Q: The target is DNA-directed RNA polymerase subunit alpha from Planctomycetota: MARTRIPLDQQWVAEQKKTRMLASAVAELELDVRTVNGLEEAGVLYVSELIELTRAELDRIPNFGSKSVERIIQVLGEHGLALRSSWSSPAR

The starting antibody Fv, numbered sequentially along each chain, is: VH: EVQLVESGGGLVQPGRSLRLSCAASGFTVSDSYMHWVRQAPGKGLEWVSGIYSISGLTGYADSVKGRFTISRDNAKNSLYLQMNSLRAEDTALYYCAKDSRTGFILISGIDVWGQGTMVTVSS VL: DIQMTQSPSSVSASVGDRVTITCRATQGVKKRLAWYQQKPGKAPKLLIYAADKLQSGVPSRFSGSGSGTDFTLTISSLQPEDFATYYCQQRLLPTFTFGGGTKVEIK

Here is the predicted structure of the unmutated complex.
């Protein structure tokens, strides 16, 4: 192969970056130490786990302030990610 | 009640393929981390594959990577395991399994198992 | 894949005995470890999650401890219904490796 840039589709590159971010630890996000510690203490270690939470669930993490929650949402958004918007579970 | 029912097992020759199905009821498959776990006769449990709720990321044991594919169909509320290039060592009872969430622990442990479907790979 | 080594592979004990089962991981898994009980012909049952937290409906004679690489399941006073095979499972993404199992036989 004479060239190393296959594929060059920008959508494919963005999807690879998102996949890598989902596999990353929350400690690798640009969050302050207190916020990372709160997530890890609550049992949220990876970005792929963090996006499973709704905003309401994040608000209930002990010692989390609204600033911590807003920073999480902002940082996720910078990577094209978002918290779960709602649960889709059927009634029991 | 939460229930999982596996199907699609059987006797198959080495090198062939099978597709296992798991019908879920009492919950939405895409809201949970789902797994396939197998147990060879008289042997221990072996985790095979899993699929994440929101991200849809998949994971595989080294012994099945490249041969098995986990997927789900949200419209049918079902989980699947496509098994290609089957080998004798794949002979096992295959369980469909639902992970649980306890408090903020998102994948705390497998709390619902199906009855299993038997796969026998033999010439 | 992270390997999990359980010991002993089997144990014979009397009703009322304290039984201890250990698991060792080849890499640190923090507290991402679960314990399961499996009786013959049945699917496994979750006993302990997050290394040391008791699953709802599980008797208090079961307890777990450990972090990192070394983990212990303890049955403080063995009962006749505790005859089963016990498995640990590490749950540090992306894989969920089981230990080899420990068969508990009641004399």
């Amino acid at each position: 192969m004479a060239r190393t840039r296959i594929p060059l589709d920008q959508q494919w590159v963005a999807e690879q970056k998102k996949t890598r971010m989902l596999a990353s630890a929350v400690a690798e996000l640009e969050l302050d130490v207190r916020t990372v510690n709160g997530l890890e203490e609550a049992g949220v270690l990876y970005v792929s786990e963090l996006i499973e939470l709704t905003r309401a669930e994040l608000d209930r993490i002990p010692n989390f302030g609204s600033k911590s929650v807003e920073r999480i949402i902002q940082v996720l958004g910078e990577h094209g990610l978002a918290l779960r918007s709602s649960w889709s579970s059927p009634a029991r | 009640e939460v229930q999982l029912v596996e199907s699609g097992g059987g006797l198959v020759q080495p090198g062939r393929s099978l597709r296992l199905s798991c019908a879920a009821s009492g919950f939405t498959v895409s809201d949970s981390y789902m797994h396939w776990v197998r147990q060879a006769p008289g042997k221990g449990l072996e985790w095979v594959s899993g699929i994440y709720s929101i991200s849809g990321l998949t994971g595989y044991a080294d012994s099945v990577k490249g041969r098995f594919t986990i997927s789900r169909d949200n419209a049918k509320n079902s989980l699947y395991l496509q098994m290609n290039s089957l080998r004798a060592e794949d002979t096992a009872l295959y369980y469909c399994a639902k992970d649980s969430r306890t408090g903020f622990i998102l994948i705390s442990g497998i709390d619902v198992w199906g009855q299993g479907t038997m796969v026998t790979v033999s010439s | 894949d992270i390997q999990m080594t359980q010991s002993p592979s089997s144990v014979s004990a009397s009703v009322g005995d304290r039984v201890t089962i250990t698991c060792r991981a080849t890499q640190g898994v923090k507290k991402r470890l679960a314990w399961y009980q499996q009786k013959p012909g049945k699917a496994p049952k979750l006993l302990i999650y997050a290394a040391d937290k008791l699953q709802s409906g599980v008797p208090s004679r079961f307890s777990g401890s450990g972090s990192g690489t070394d983990f212990t399941l303890t049955i403080s006073s063995l009962q006749p219904e505790d005859f089963a095979t016990y498995y640990c499972q590490q749950r540090l993404l992306p894989t969920f490796t089981f230990g080899g199992g420990t068969k508990v036989e009641i004399k």

A: All structures and outcomes discussed here are computed predictions, plausible but unconfirmed by measurement.

Q: Would VH Y52F with VH I54V be a step backward for this binder?

A: No, a predicted step forward, and this variant becomes the current lead. VH Tyr52 has no stable contact, whereas Phe52 rests against the target's Ser48 and Glu52. VH Val54 keeps isoleucine's contacts with target Ile51, Glu52 and Arg84. Nearby, VH Thr28 gains target Ser88 and Ser89, while VH Tyr33 leaves Glu52. Losing the hydroxyl may help the ring settle, though neither mutation is tested alone.

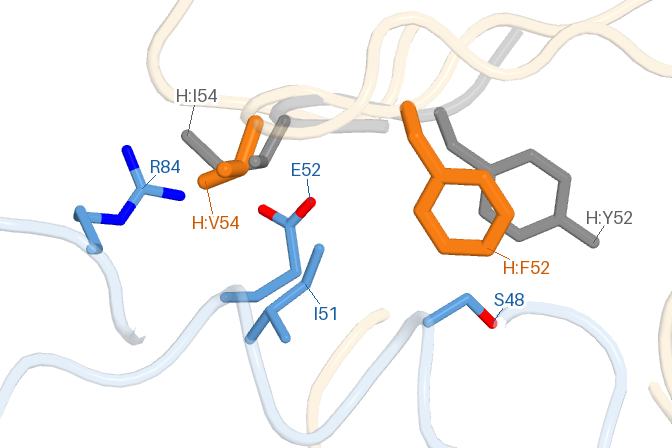
VH Y52F and I54V beside target Ser48, Ile51, Glu52 and Arg84, with old side chains gray, new ones orange and target residues blue. These views use one predicted model apiece and draw its polar contacts as dashes; the description keeps to bonds found in a majority of the models.

Q: Do VH S53G, V54I and I107R make the antibody bind better?

A: Yes, predicted binding goes up, and all three carry forward. VH Gly53 gives up serine's hydrogen bonds to target Glu52 and Arg84, the restored VH Ile54 keeps the same partners, and VH Arg107 makes no lasting contact. Among several shifts in packing, VH Ser55 gains target Ser48 and VH Leu57 gains target Ala23. Glycine may let the loop sit more comfortably, but its share of the gain is unknown.

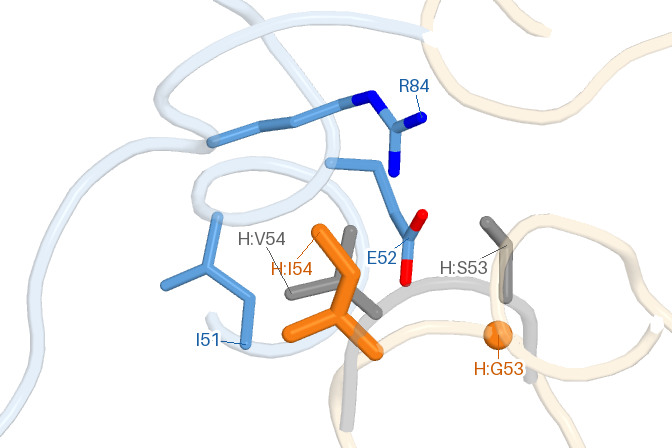
VH S53G and V54I near target Ile51, Glu52 and Arg84.

Q: Is the variant with VH F52E and VL L92G a weaker or stronger partner?

A: Far weaker, the prediction says, so the current lead stays. Beforehand, VH Phe52 only grazes target Glu52, and VL Leu92 only brushes target Leu45 and Tyr46. The variant cannot be placed reliably, so there are no new contacts to interpret. Repulsion between the two glutamates is one possible cause.

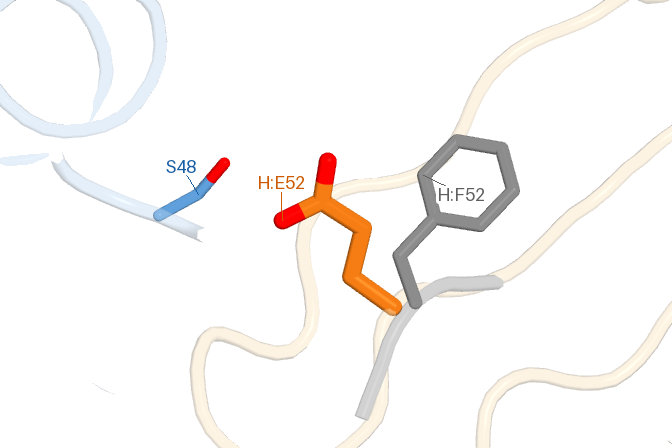
VH F52E overlaid on the earlier design's pose, near target Ser48.

Q: Would VH G103Y with VL R32Y set the binder back?

A: Yes, modelled binding worsens. VL Arg32 forms a salt bridge with target Glu49 and a hydrogen bond to the backbone of target Gly43. Tyrosine lies against Gly43 and Leu45 but supplies neither bond. VH Tyr103 finds no steady partner where glycine lightly touches the surface. The lost charge pairing is a likely cost.

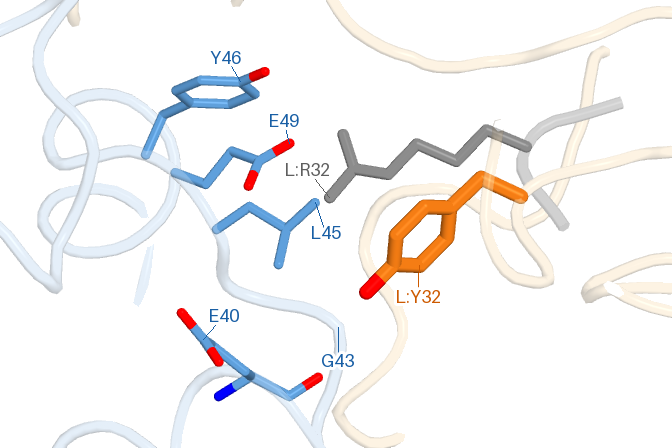
VL R32Y with target Gly43, Leu45, Tyr46 and Glu49.

Q: Do VH G26L and D31S improve binding?

A: No, this variant is predicted to bind worse. VH position 26 has no regular contact either way. VH Asp31, however, makes a salt bridge to target Arg84 and hydrogen bonds to target Ser88, including its backbone. The shorter, neutral serine keeps none of these, which probably explains the decline.

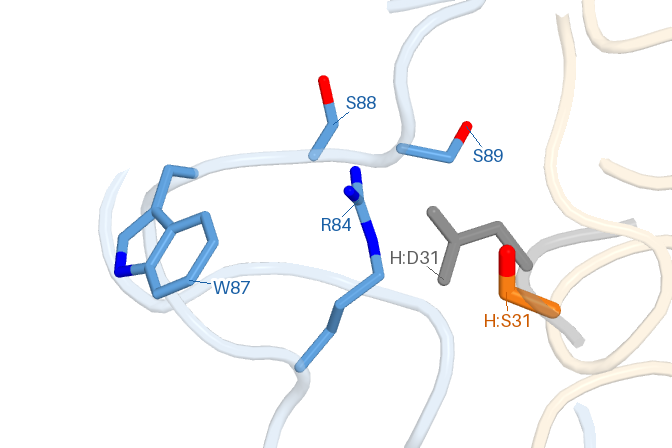
VH D31S beside target Arg84, Trp87, Ser88 and Ser89.

Q: Is the VH I54E and I105Y variant a weaker or stronger partner?

A: Much weaker, as modelled, despite new bonds. VH Glu54 keeps the backbone hydrogen bond to target Glu52 and gains a salt bridge with Arg84, but loses isoleucine's packing against Ile51 and Glu52. VH Tyr105 trades target Glu49 for Ala42, Leu53, Glu57 and Ile61. An acid may be costly on a partly hydrophobic patch beside Glu52, although the bulky tyrosine could also be responsible.

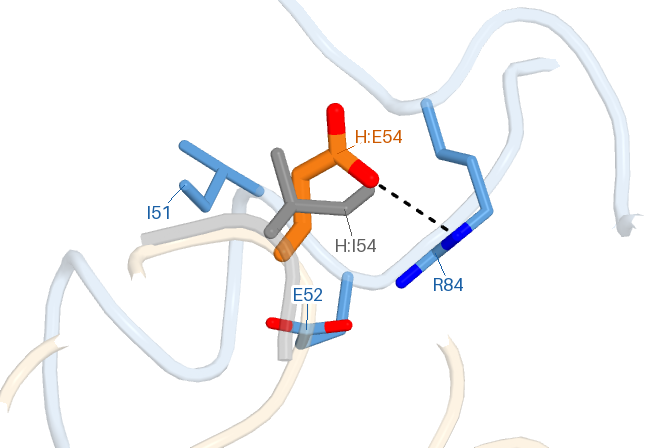
VH I54E with target Ile51, Glu52 and Arg84.

Q: Would VH D31Q with VH R101M be a step backward?

A: Yes, computed binding falls. VH Gln31 merely skims target Arg84 and Ser88, to which aspartate bonds. VH Met101 loses arginine's salt bridge with target Glu57 and its contact with Trp87. Both mutations remove a complementary charge, so either could account for the loss.

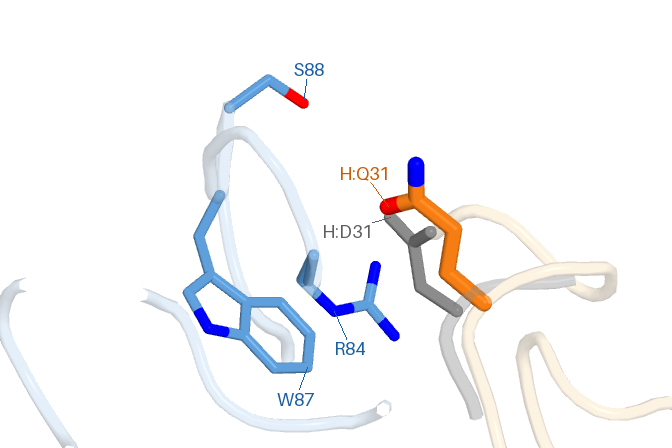
VH D31Q near target Arg84, Trp87 and Ser88.

Q: Do VL K30L and L92E make it bind better?

A: No, predicted binding stays about the same, and neither is kept. VL position 30 rests on target Leu45 as either lysine or leucine. VL Glu92 turns a glancing contact with target Tyr46 into packing and a hydrogen bond. Meanwhile VH Arg101 comes close to the similarly charged target Arg84, which may offset that gain.

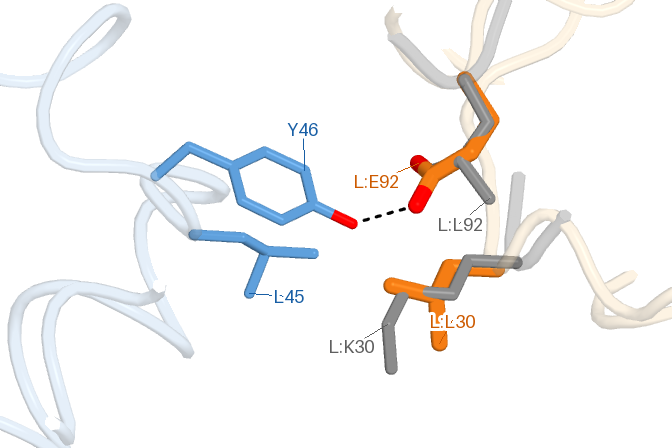
VL K30L and L92E beside target Leu45 and Tyr46.

Q: Is the VH D31E and F52Q variant weaker or stronger?

A: Weaker, by prediction. VH Glu31 retains the charge and still touches target Ser88, yet loses the hydrogen bonds there and the salt bridge to Arg84. VH Gln52 gains a hydrogen bond to target Ser48, while VH Arg101 slips off target Trp87. Taken with the serine and glutamine variants, this suggests that VH position 31 needs aspartate's length as well as its charge.

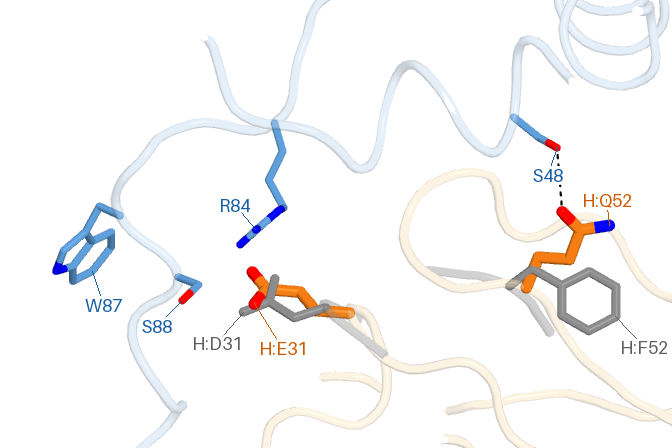
VH D31E and F52Q with target Ser48, Arg84, Trp87 and Ser88.

Q: Would VH L106F with VL L92D be a step backward?

A: No, a step forward in the model, and this becomes the current lead. VH Leu106 has no settled contact in the previous lead, whereas the larger phenylalanine lies against target Glu49 and Leu53. VL Asp92 packs against target Tyr46 and hydrogen-bonds to it, and VH Leu57 gains target Thr19. Glutamate at VL position 92 makes the same contacts without a net gain, which hints that the ring matters more, though neither variant isolates it.

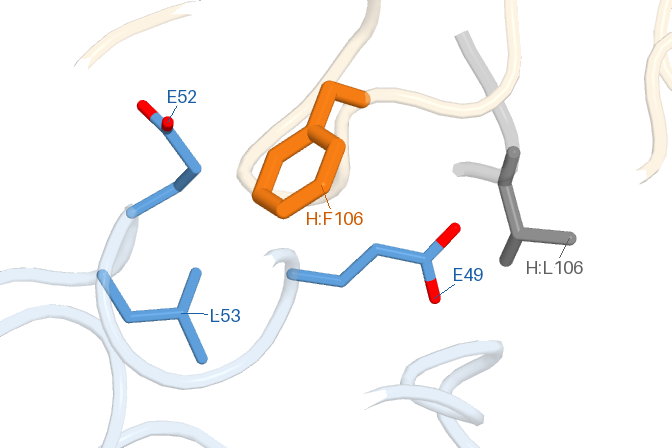
VH L106F near target Glu49, Glu52 and Leu53, with the old binder overlaid on the new pose.

Q: Do VH Y33V, L57A and F106Y improve binding?

A: No, it is expected to bind far worse, and no trustworthy arrangement of the complex emerges. In the current lead, VH Leu57 covers target Thr19, Leu22 and Ala23, VH Phe106 meets target Glu49 and Leu53, and VH Tyr33 makes only faint contact. Shrinking two side chains and adding a hydroxyl beside Leu53 could each do harm, but the cause remains unresolved.

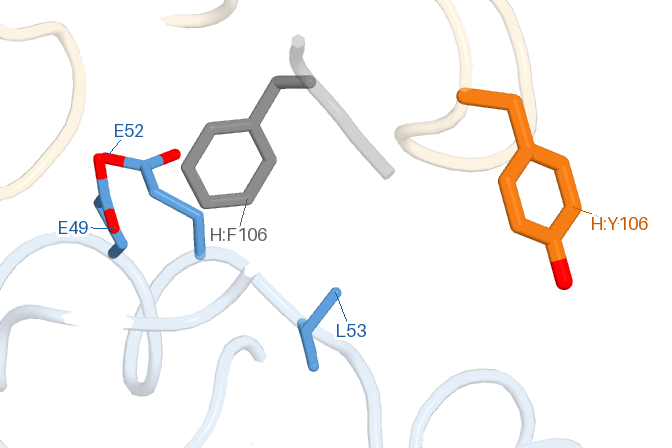
VH F106Y overlaid on the earlier design's pose, beside target Glu49, Glu52 and Leu53.

Q: Is the variant with VH G53S, F104L and F106L a weaker or stronger partner?

A: Far weaker, according to the model. VH Ser53 regains a hydrogen bond to target Glu52, but VH Ser55 loses target Ser48, and VH Leu57 loses target Thr19 and Ala23. VH position 104 moves from target Arg60 to Leu53 and Ile61, while VH position 106 exchanges Leu53 for Glu52. The added bond seems a poor trade for the rearranged packing.

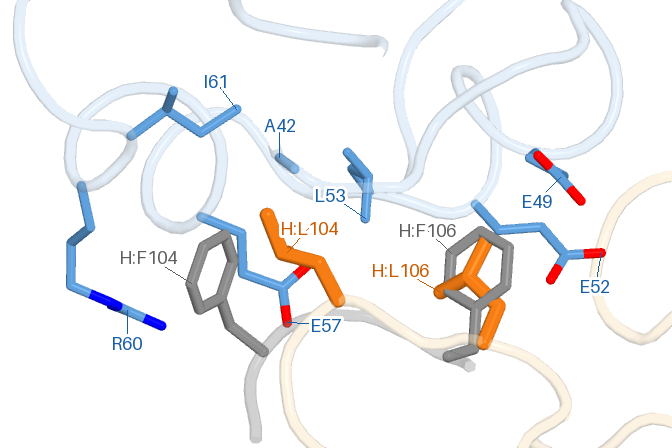
VH F104L and F106L among target Glu49, Glu52, Leu53, Arg60 and Ile61.

Q: Would VH G53S with VH F106I set the binder back?

A: Yes, predicted binding worsens sharply, even with VH Phe104 retained. VH Ile106 touches target Glu49 and Glu52 but misses Leu53, which phenylalanine reaches. VH Ser53 again bonds to Glu52, and again its loop neighbors lose target Ser48 and Ala23. Serine may be holding that loop in a less favorable position.

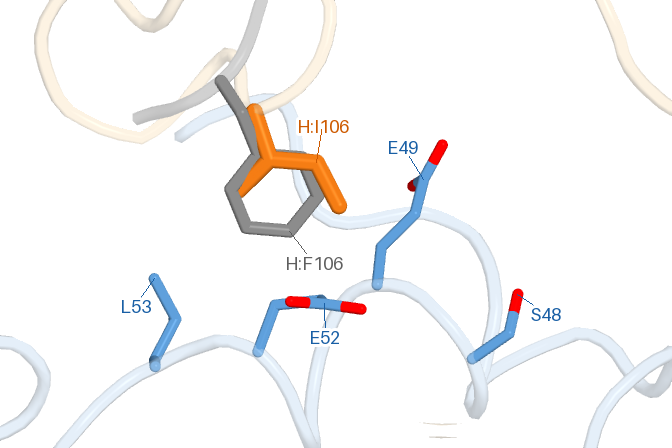
VH F106I with target Ser48, Glu49, Glu52 and Leu53.

Q: Do VH G53S, F106L and R107T make it bind better?

A: No, modelled binding is far worse. VH Leu106 does retain target Leu53 here, so losing that contact cannot explain all the G53S variants. VH Ser53 bonds to target Glu52 and Arg84, while its loop loses target Thr19, Ala23 and Ser48. Neither residue at VH position 107 makes a stable contact, though arginine's charge may suit this acidic surface. Because these variants all replace both VH Gly53 and Phe106, the two effects cannot be separated.

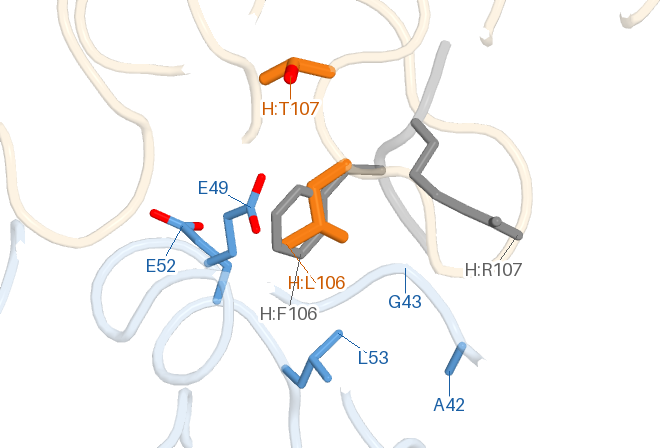
VH F106L and R107T near target Ala42, Gly43, Glu49, Glu52 and Leu53.

Q: Is the VH S55T and I105L variant weaker or stronger?

A: Weaker, the prediction suggests. VH Thr55 keeps serine's contacts with target Leu22 and Ser48 and adds Ile51, but VH Leu57 loses target Ala23. VH Leu105 only brushes target Gly43, where isoleucine sits firmly. Even conservative changes of shape appear able to loosen the fit.

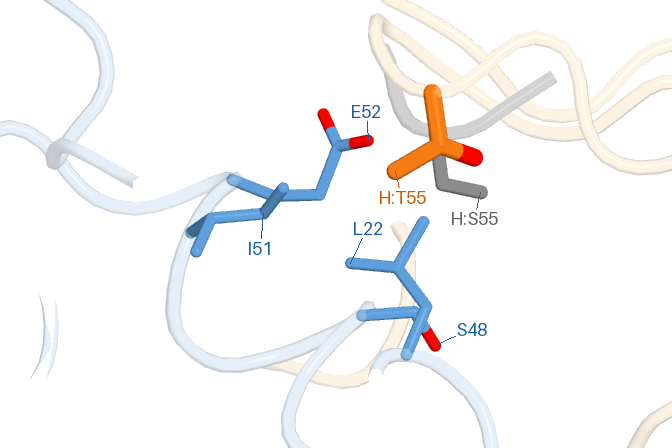
VH S55T beside target Leu22, Ser48, Ile51 and Glu52.

Q: Which design comes out best overall?

A: The one carrying VH Y52F, S53G, L106F and I107R with VL L92D. It is predicted to bind far better than the start, with a confidently modelled interface: VH: EVQLVESGGGLVQPGRSLRLSCAASGFTVSDSYMHWVRQAPGKGLEWVSGIFGISGLTGYADSVKGRFTISRDNAKNSLYLQMNSLRAEDTALYYCAKDSRTGFIFRSGIDVWGQGTMVTVSS VL: DIQMTQSPSSVSASVGDRVTITCRATQGVKKRLAWYQQKPGKAPKLLIYAADKLQSGVPSRFSGSGSGTDFTLTISSLQPEDFATYYCQQRDLPTFTFGGGTKVEIK

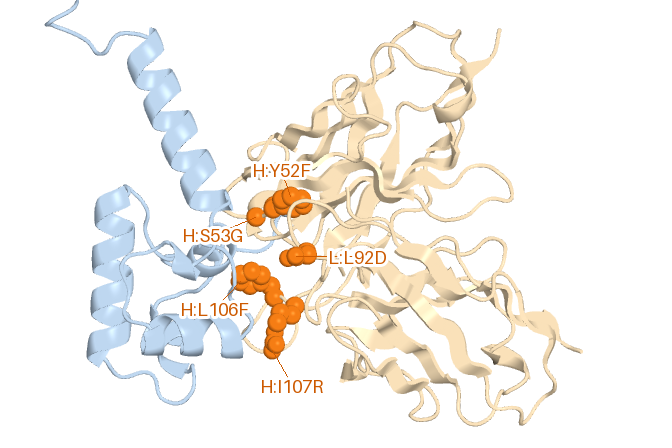
The whole final complex, with the target pale blue, the binder pale orange and side chains that differ from the start as orange spheres.

Q: What does this target want from a binder?

A: The predictions favor complementary charges: VH Asp31 for target Arg84, VH Arg101 for target Glu57, and VL Arg32 for target Glu49. They also favor hydrophobic packing, with VH Ile54 against target Glu52 and Arg84, VH Leu57 on the target helix bearing Leu22, and VH Phe106 over target Glu49 and Leu53. Small residues seem to suit VH positions 53 and 55, while VL Asp92 and Leu93 engage target Tyr46.

With the caution that every mutation comes in a combination, the predictions argue against removing those charges, lengthening VH Asp31, putting acids at VH positions 52 or 54, or replacing VH Gly53 and Phe106 together. An extra hydrogen bond or salt bridge is not expected to help when the surrounding fit suffers.